The target is a RelE/ParE family toxin from a type II toxin-antitoxin system of Marinobacter. Its site is a partly hydrophobic helical surface with charged residues around it, a strand on one side and a loop on the other.

Target sequence: MKHREVRLTDGALQDINNAVNFYDQIEYGLGRYFFDSIITDMEALEFFGGLHQQRFGHYASPAKRFPFIIYYKIGETFVDVRAVLDTRENPVNTDKRLER

The binder is a 120-residue nanobody, which starts as: QVQLQESGGGLVQAGGSLRLSCAASGRTFSIYIMAWFRQTPGKEREFVAAILWSRNFTLYADSVKGRLTISRGNAKNTVSLQMNVLKPDDTAVYYCAAVASDSLRLFDYWGQGTQVTVSS

Computed backbone of the complex, before any changes:
């Protein structure tokens, strides 16, 4: 089984931070739950990266517990997570986020 | 409550290595995540690396690609950041951060920071 190191671009880190802050404003502690859930989804990419369909030139992994998609590129030894975006956002914004 | 203390910073020539350490102490806590951030003057704090304690899962910023390694330290509730092939661009104040069992937000706990300076 191939093991790949998961890495985050600055844009993906901003996406996660923005989502954490958003959920914390809805309910205290929800941002931490979102973060834990997203990290768990990314951990799975260490072993199952490359098994998702592609959208916008990237692999697209749906988050298990939140309405988000993890967009990533894959190499021999790494998974580069490039964006973590709300599925309800405008697709034009998705294109722009992934050009980063 | 958790207190974080960094150590191991200093001056090093380009191409050199440093090992930073961070120790968590305090009353009645469990660490969930420990992480390193860094900051240069005039810029926002930048994520470097994190480790999820219970799973030993590590996560890195893309910008540090294989040169920096986060791991658990030898002492209880410690984390290390091994920094190899250092470049002048790595010059920054490095902060240890944590999410503990009593945290209400991500990274509620921060150390004072340790200066790393890489000369050419």
């Amino acid at each position: 089984m191939k093991h790949r190191e998961v890495r985050l671009t600055d844009g993906a880190l901003q996406d996660i931070n923005n989502a954490v802050n958003f959920y914390d404003q809805i309910e205290y502690g929800l941002g931490r739950y979102f973060f834990d859930s997203i990290i768990t989804d990314m951990e799975a990419l260490e072993f199952f990266g490359g098994l998702h369909q592609q959208r916008f030139g990237h692999y697209a992994s749906p988050a298990k517990r939140f309405p988000f998609i993890i967009y990533y590129k894959i190499g021999e030894t790494f998974v580069d997570v490039r964006a973590v975006l709300d599925t309800r956002e405008n697709p034009v914004n998705t294109d722009k986020r992934l050009e980063r | 409550q958790v207190q974080l203390q960094e150590s191991g910073g200093g001056l090093v020539q380009a191409g050199g290595s440093l090992r930073l350490s961070c120790a968590a102490s305090g009353r009645t806590f469990s660490i969930y995540i420990m992480a390193w951030f860094r900051q240069t003057p005039g810029k926002e704090r930048e994520f470097v690396a994190a480790i999820l304690w219970s799973r030993n899962f590590t996560l890195y910023a893309d910008s540090v690609k294989g040169r920096l390694t986060i791991s658990r330290g030898n002492a209880k509730n410690t984390v290390s950041l091994q920094m190899n092939v250092l470049k002048p661009d790595d010059t920054a104040v490095y902060y240890c951060a944590a999410v503990a069992s009593d945290s209400l937000r991500l990274f509620d706990y921060w150390g004072q920071g340790t200066q790393v300076t890489v000369s050419s």

All structures and binding outcomes here come from computation, with no experimental measurement behind them. Numbering runs sequentially along each chain and follows no antibody scheme.

At the start, the binder's CDR2 lies against target V6, L8, I39 and E43, while CDR1 and CDR3 gather around target R32 and F35. Framework residues Y60 and D62 form backbone hydrogen bonds with target L8. Each step applies substitutions to the current lead, the best design so far, and is judged against it.

Step 1 is R55N+F57I+V99Q. Binder R55 forms a salt bridge with target E43 and a hydrogen bond with T40, F57 covers target V6, I39, E43 and E46, and V99 rests on target R32. The variant scores below the starting design and is dropped. It has no reliable placement on the target, so its contacts are unknown, but losing both a charge pair and a broad aromatic surface in CDR2 is a plausible cause.

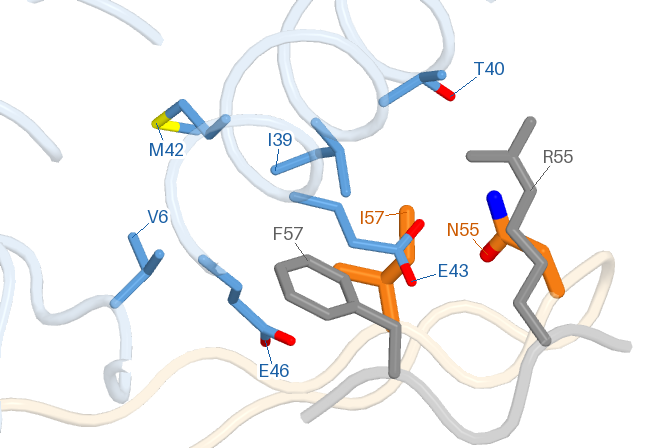
F57I and R55N near target V6, I39, T40 and E43, with old side chains in gray, new ones in orange and target residues in blue. Throughout, dashed lines are the polar contacts of just the one model drawn; some don't hold up in repeat predictions, and the text doesn't count them.

Step 2, R105A+L106F, is in CDR3, where R105 grazes target D24 and L106 sits against target V20 and F35. The modelled interface improves, and this becomes the current lead. A105 brushes target Y28, F106 lies against target R32 and F35, and binder F57 now reaches target M42. Removing the long arginine may let the loop settle, though the two substitutions cannot be credited separately.

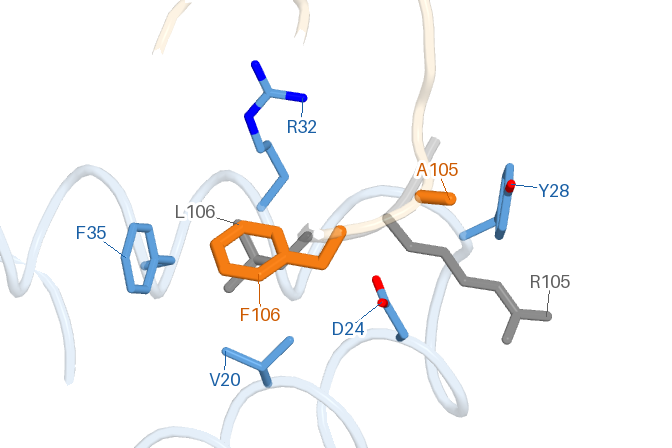
R105A and L106F with target V20, D24, Y28, R32 and F35.

Step 3 combines Y32R+L104W+F106V. Binder Y32, in CDR1, hydrogen-bonds to target D36, while L104 contacts target Y28 and F106 contacts target R32 and F35. By the model, the variant is far less likely to bind, and it is set aside. No dependable pose emerges. An arginine near the target's own R32 could be repelled, but the CDR3 changes may also contribute.

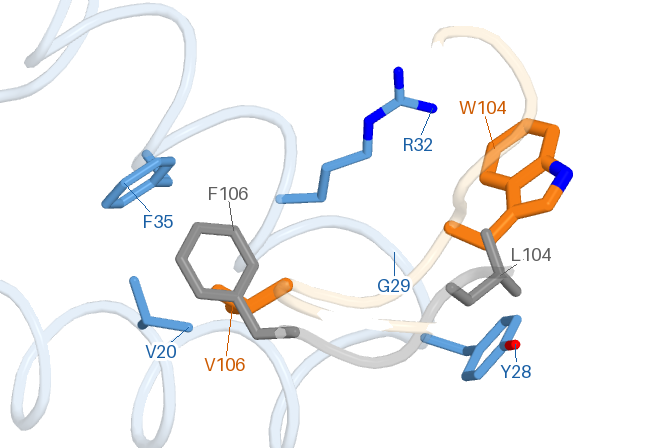
L104W and F106V beside target V20, Y28, G29, R32 and F35.

Step 4 is R55H+F57N+V99E. Binder R55 pairs with target E43, F57 spans the patch around target I39 and M42, and V99 only skims target R32. The modelled interface deteriorates sharply, leaving the current lead in place. The binding geometry is uncertain, but a small polar asparagine is probably a poor cover for that patch, and a mostly neutral histidine a poor partner for glutamate.

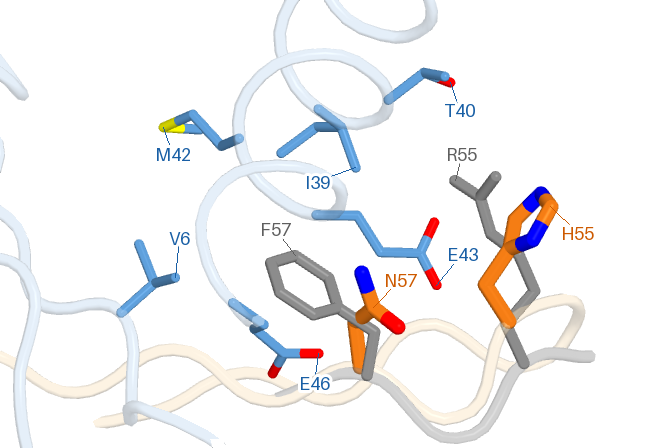
R55H and F57N, overlaid on the earlier pose, with target V6, I39, M42 and E43.

Step 5 makes the single substitution A105E, at a CDR3 alanine in marginal contact with target Y28. It is expected to reduce affinity greatly and is not kept. The model cannot place this variant with confidence, so no contact explains the result. The added negative charge may be hard to accommodate in this particular sequence background.

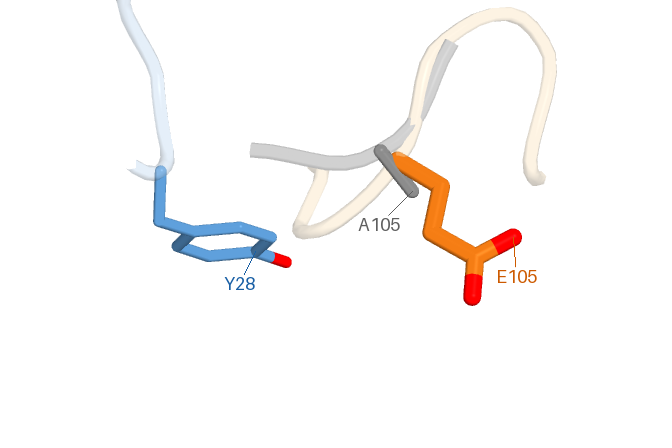
A105E, overlaid on the earlier pose, next to target Y28.

Step 6, R55H+T58F+A105F, replaces the arginine paired with target E43 and two residues that lightly touch target V6 and Y28, respectively. The variant scores far below the current lead and is discarded. Its pose is unresolved. The loss of the arginine could be responsible, as could two large rings arriving at the rim of the interface.

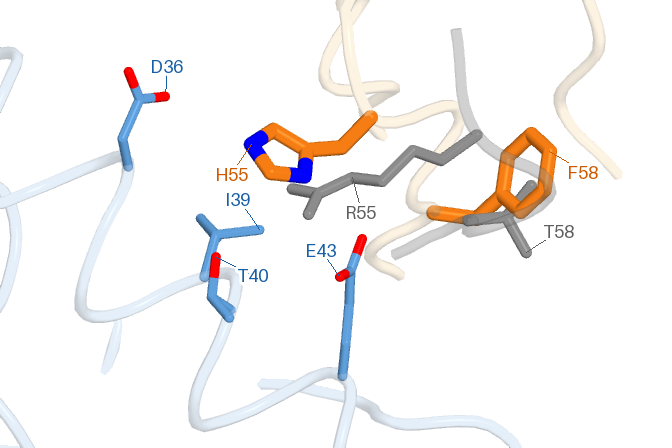
R55H and T58F with target D36, I39, T40 and E43.

Step 7 is R55Y+L59F+S101Q. Besides the R55 link to target E43, it alters L59, which nestles against target V6 and M42, and S101, at the fringe of target R32. Binding becomes much less likely by the model, and the current lead stands. With no trustworthy pose, crowding of the target strand by F59 and loss of the charge at binder position 55 remain conjectures.

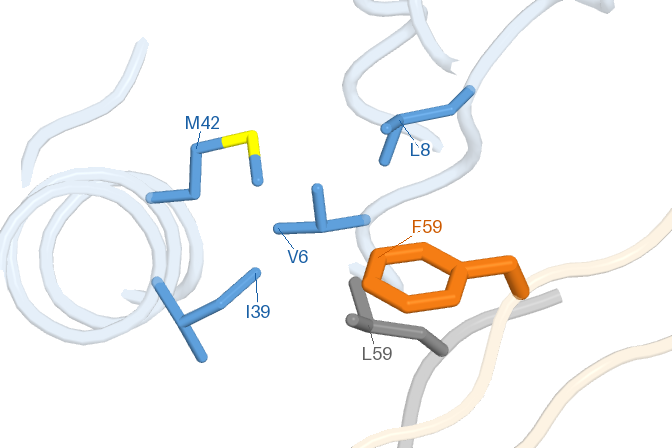
L59F among target V6, L8, I39 and M42.

Step 8 tests L104W alone, at the CDR3 leucine that leans on target Y28. The modelled interface deteriorates, so leucine stays. The tryptophan still meets target Y28 and also reaches G29. Extra contact evidently need not mean a better fit, and the rigid indole may suit this target loop less well than a smaller aliphatic group.

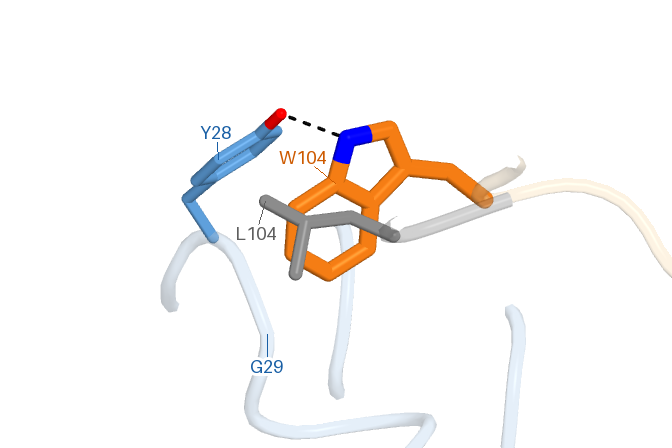
L104W against target Y28 and G29.

Step 9 is F29D+L52K+A105E. Binder F29 in CDR1 has no consistent target contact, L52 in CDR2 touches target I39, and A105 brushes target Y28. The combination is expected to enhance affinity, and all three are carried forward. K52 forms a salt bridge with target E43. E105 lies against target Y28, hydrogen-bonds to it and makes a backbone hydrogen bond with target R32, while D29 finds no steady partner.

A105E alone did badly in step 5, so its effect depends on its company. Perhaps K52 anchors CDR2 in a way that lets the glutamate engage, although an indirect role for D29 cannot be excluded.

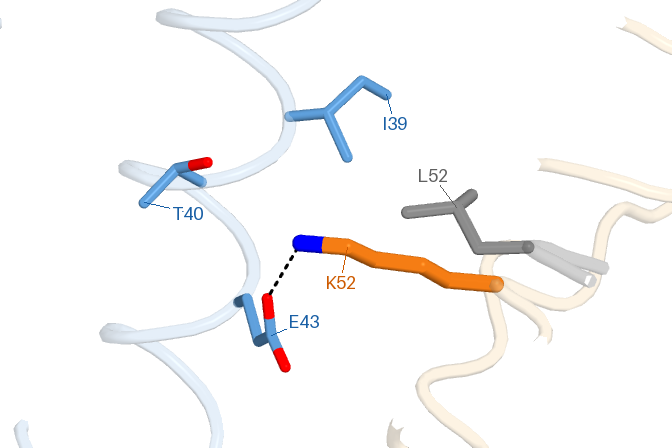
L52K with target I39, T40 and E43.

Step 10 brings together Y32D+V99Q+F106V. Binder Y32 rests on target D36, V99 skims target R32, and F106 contacts target V20, R32 and F35. The result scores far below the current lead and is abandoned. There is no credible pose to inspect. Changing three residues around the same target helix may remove too much packing at once, or a polar glutamine may be unwelcome at position 99.

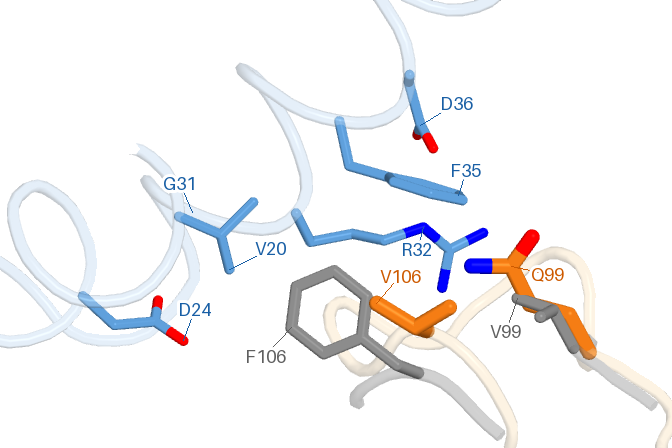
V99Q and F106V, overlaid on the earlier pose, with target V20, R32, F35 and D36.

Step 11 is Y32D+T58K+A100T. Binder Y32 rests on target D36, T58 is just within reach of target V6 and E46, and A100 has a backbone hydrogen bond with target R32. The model finds this variant more likely to bind, making it the current lead. Binder D32 forms a salt bridge with target R32, despite sitting near the like-charged target D36. K58 remains peripheral, T100 keeps the backbone bond, and L104 gains contact with target R32. The K52 salt bridge and the E105 backbone bond drop out. A closer fit around the target arginine may outweigh those losses, but no single substitution can claim the gain.

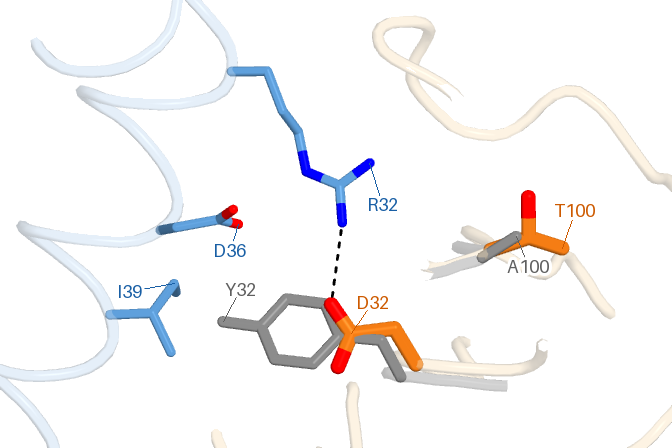
Y32D and A100T near target R32, D36 and I39.

Step 12, S103Y+L104F, puts adjacent aromatic residues into CDR3. S103 has a backbone hydrogen bond with target R32, and L104 lies across target Y28, G29 and R32. The modelled interface deteriorates severely, and neither is retained. Both positions keep their contacts, while binder E105 stops packing against target Y28. That hardly explains so large a drop, though crowding at position 104 would agree with step 8.

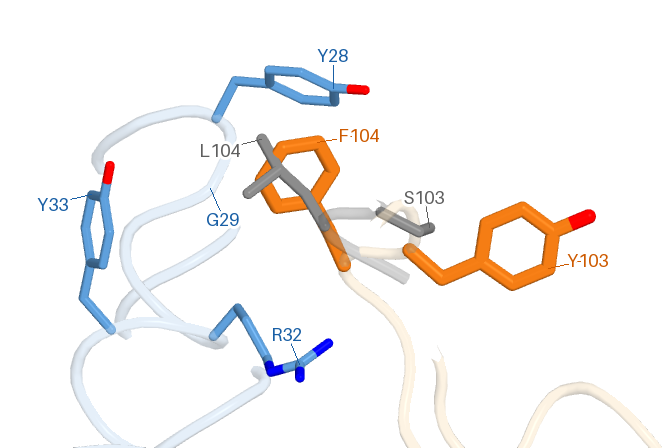
S103Y and L104F with target Y28, G29, R32 and Y33.

Step 13 is F57N+L104T. Binder F57 covers target V6, I39, M42, E43 and E46, and L104 covers target Y28, G29 and R32. A large reduction in affinity is predicted, and the current lead is unchanged. The variant cannot be positioned reliably, probably because smaller polar residues remove hydrophobic packing from CDR2 and CDR3 together.

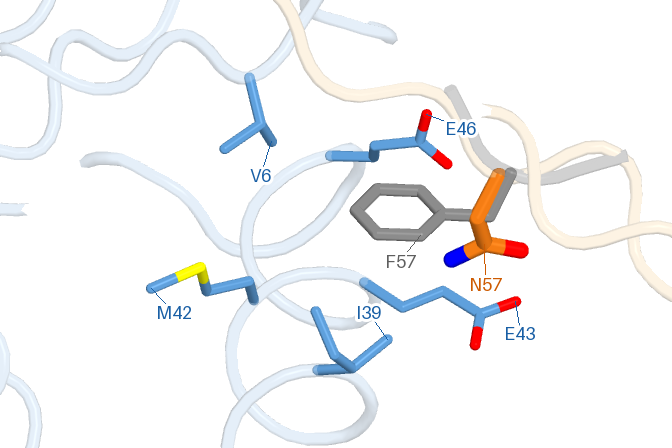
F57N, overlaid on the earlier pose, with target V6, I39, M42, E43 and E46.

Step 14 makes only D32S, replacing the binder aspartate that pairs with target R32 and lies close to target D36. The variant scores about level with the current lead, which keeps its aspartate. Serine scarcely reaches target R32 and binder L104 loses its contact there, but the K52 salt bridge and E105 backbone bond return. The aspartate's charge pair thus appears dispensable, perhaps offset by these bonds and by relief of the repulsion from target D36.

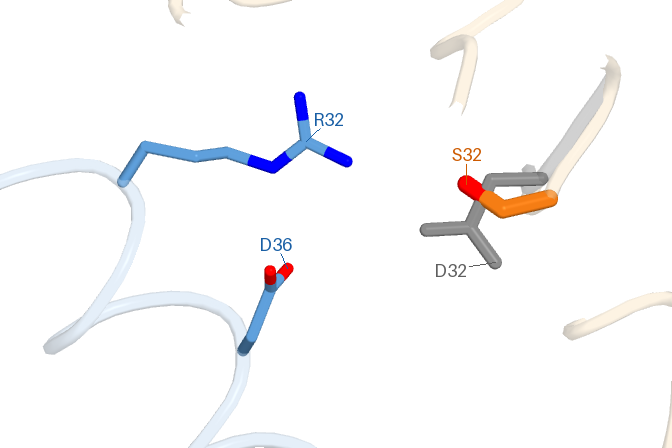
D32S beside target R32 and D36.

Step 15 is D32W+L59D+S101D. Binder D32 pairs with target R32, S101 grazes that same arginine, and L59 sits among target V6, L8 and M42. The variant is far less likely to bind, by the model, and goes no further. Its placement is uncertain. Burying a carboxylate among three hydrophobic residues is a likely penalty, though L59D is not tested alone.

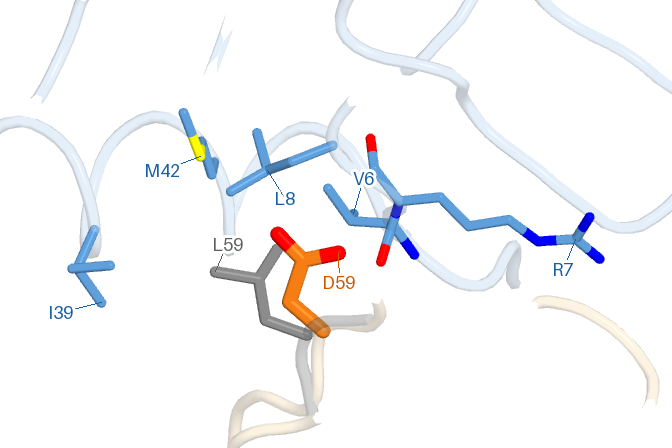
L59D, overlaid on the earlier pose, with target V6, L8, I39 and M42.

Step 16 isolates F106V, at the CDR3 ring that contacts target V20, R32 and F35. The modelled interface improves, and valine is adopted. V106 gives up target V20 but holds R32 and F35. Binder K52 regains its salt bridge with target E43, E105 regains its backbone bond, and K65 meets target R7. Binder D32 is no longer close to target D36, and L104 loses contact with target R32.

The smaller side chain may let the whole nanobody seat better in this background. This also suggests that the gain in step 2 need not come from the ring, and that the losses in steps 3 and 10 reflect the accompanying substitutions or the earlier backgrounds.

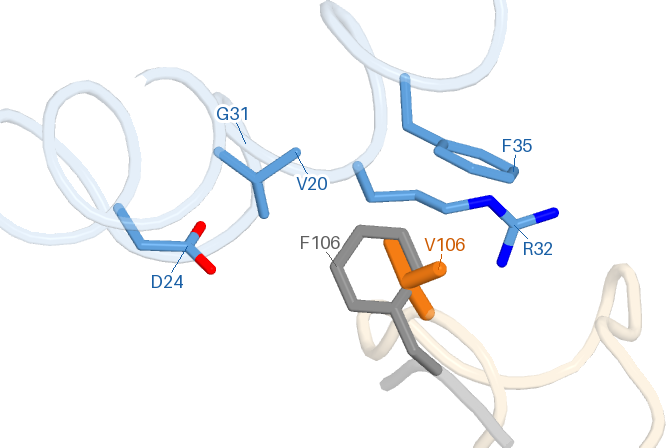
F106V with target V20, D24, G31, R32 and F35.

The step 16 design is the best overall. It carries F29D+Y32D+L52K+T58K+A100T+R105E+L106V, scores far above the start and has a confidently predicted interface.

Its sequence is: QVQLQESGGGLVQAGGSLRLSCAASGRTDSIDIMAWFRQTPGKEREFVAAIKWSRNFKLYADSVKGRLTISRGNAKNTVSLQMNVLKPDDTAVYYCAAVTSDSLEVFDYWGQGTQVTVSS

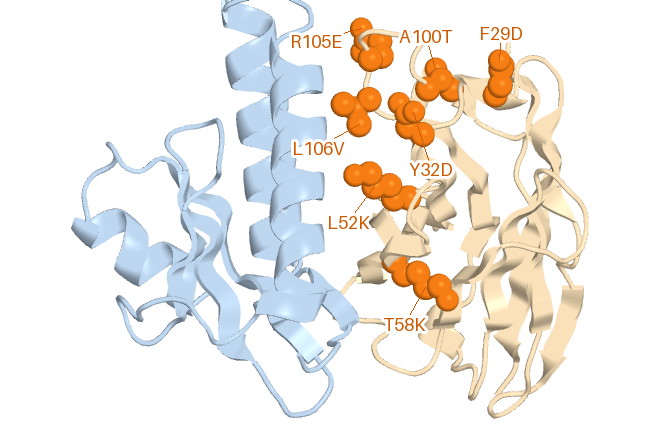
The whole final complex, with the target in pale blue, the binder in pale orange and side chains that differ from the start as orange spheres.

The predictions favor a binder that covers target V6, L8, I39 and M42 with hydrophobic side chains, here F57 and L59, while Y60 and D62 pair with the backbone of the target strand. Positive charge is favored near target E43, where K52 makes the salt bridge and R55 packs alongside. Every variant that changes binder position 55, 57, 59 or 99 scores lower, though always with other substitutions present.

On the other side, the favored design surrounds target F35 with I33, V99, V106 and F107, and holds target R32 through backbone hydrogen bonds at binder positions 100, 103 and 105. Binder position 32 does about equally well with aspartate or serine. Target Y28 is best served by leucine at 104 and by glutamate at 105, the latter only in designs that also carry D29 and K52. The predictions argue against aromatic bulk at 104, against polar replacements at 57, 59 and 99, and against assuming that a substitution behaves alike in every background.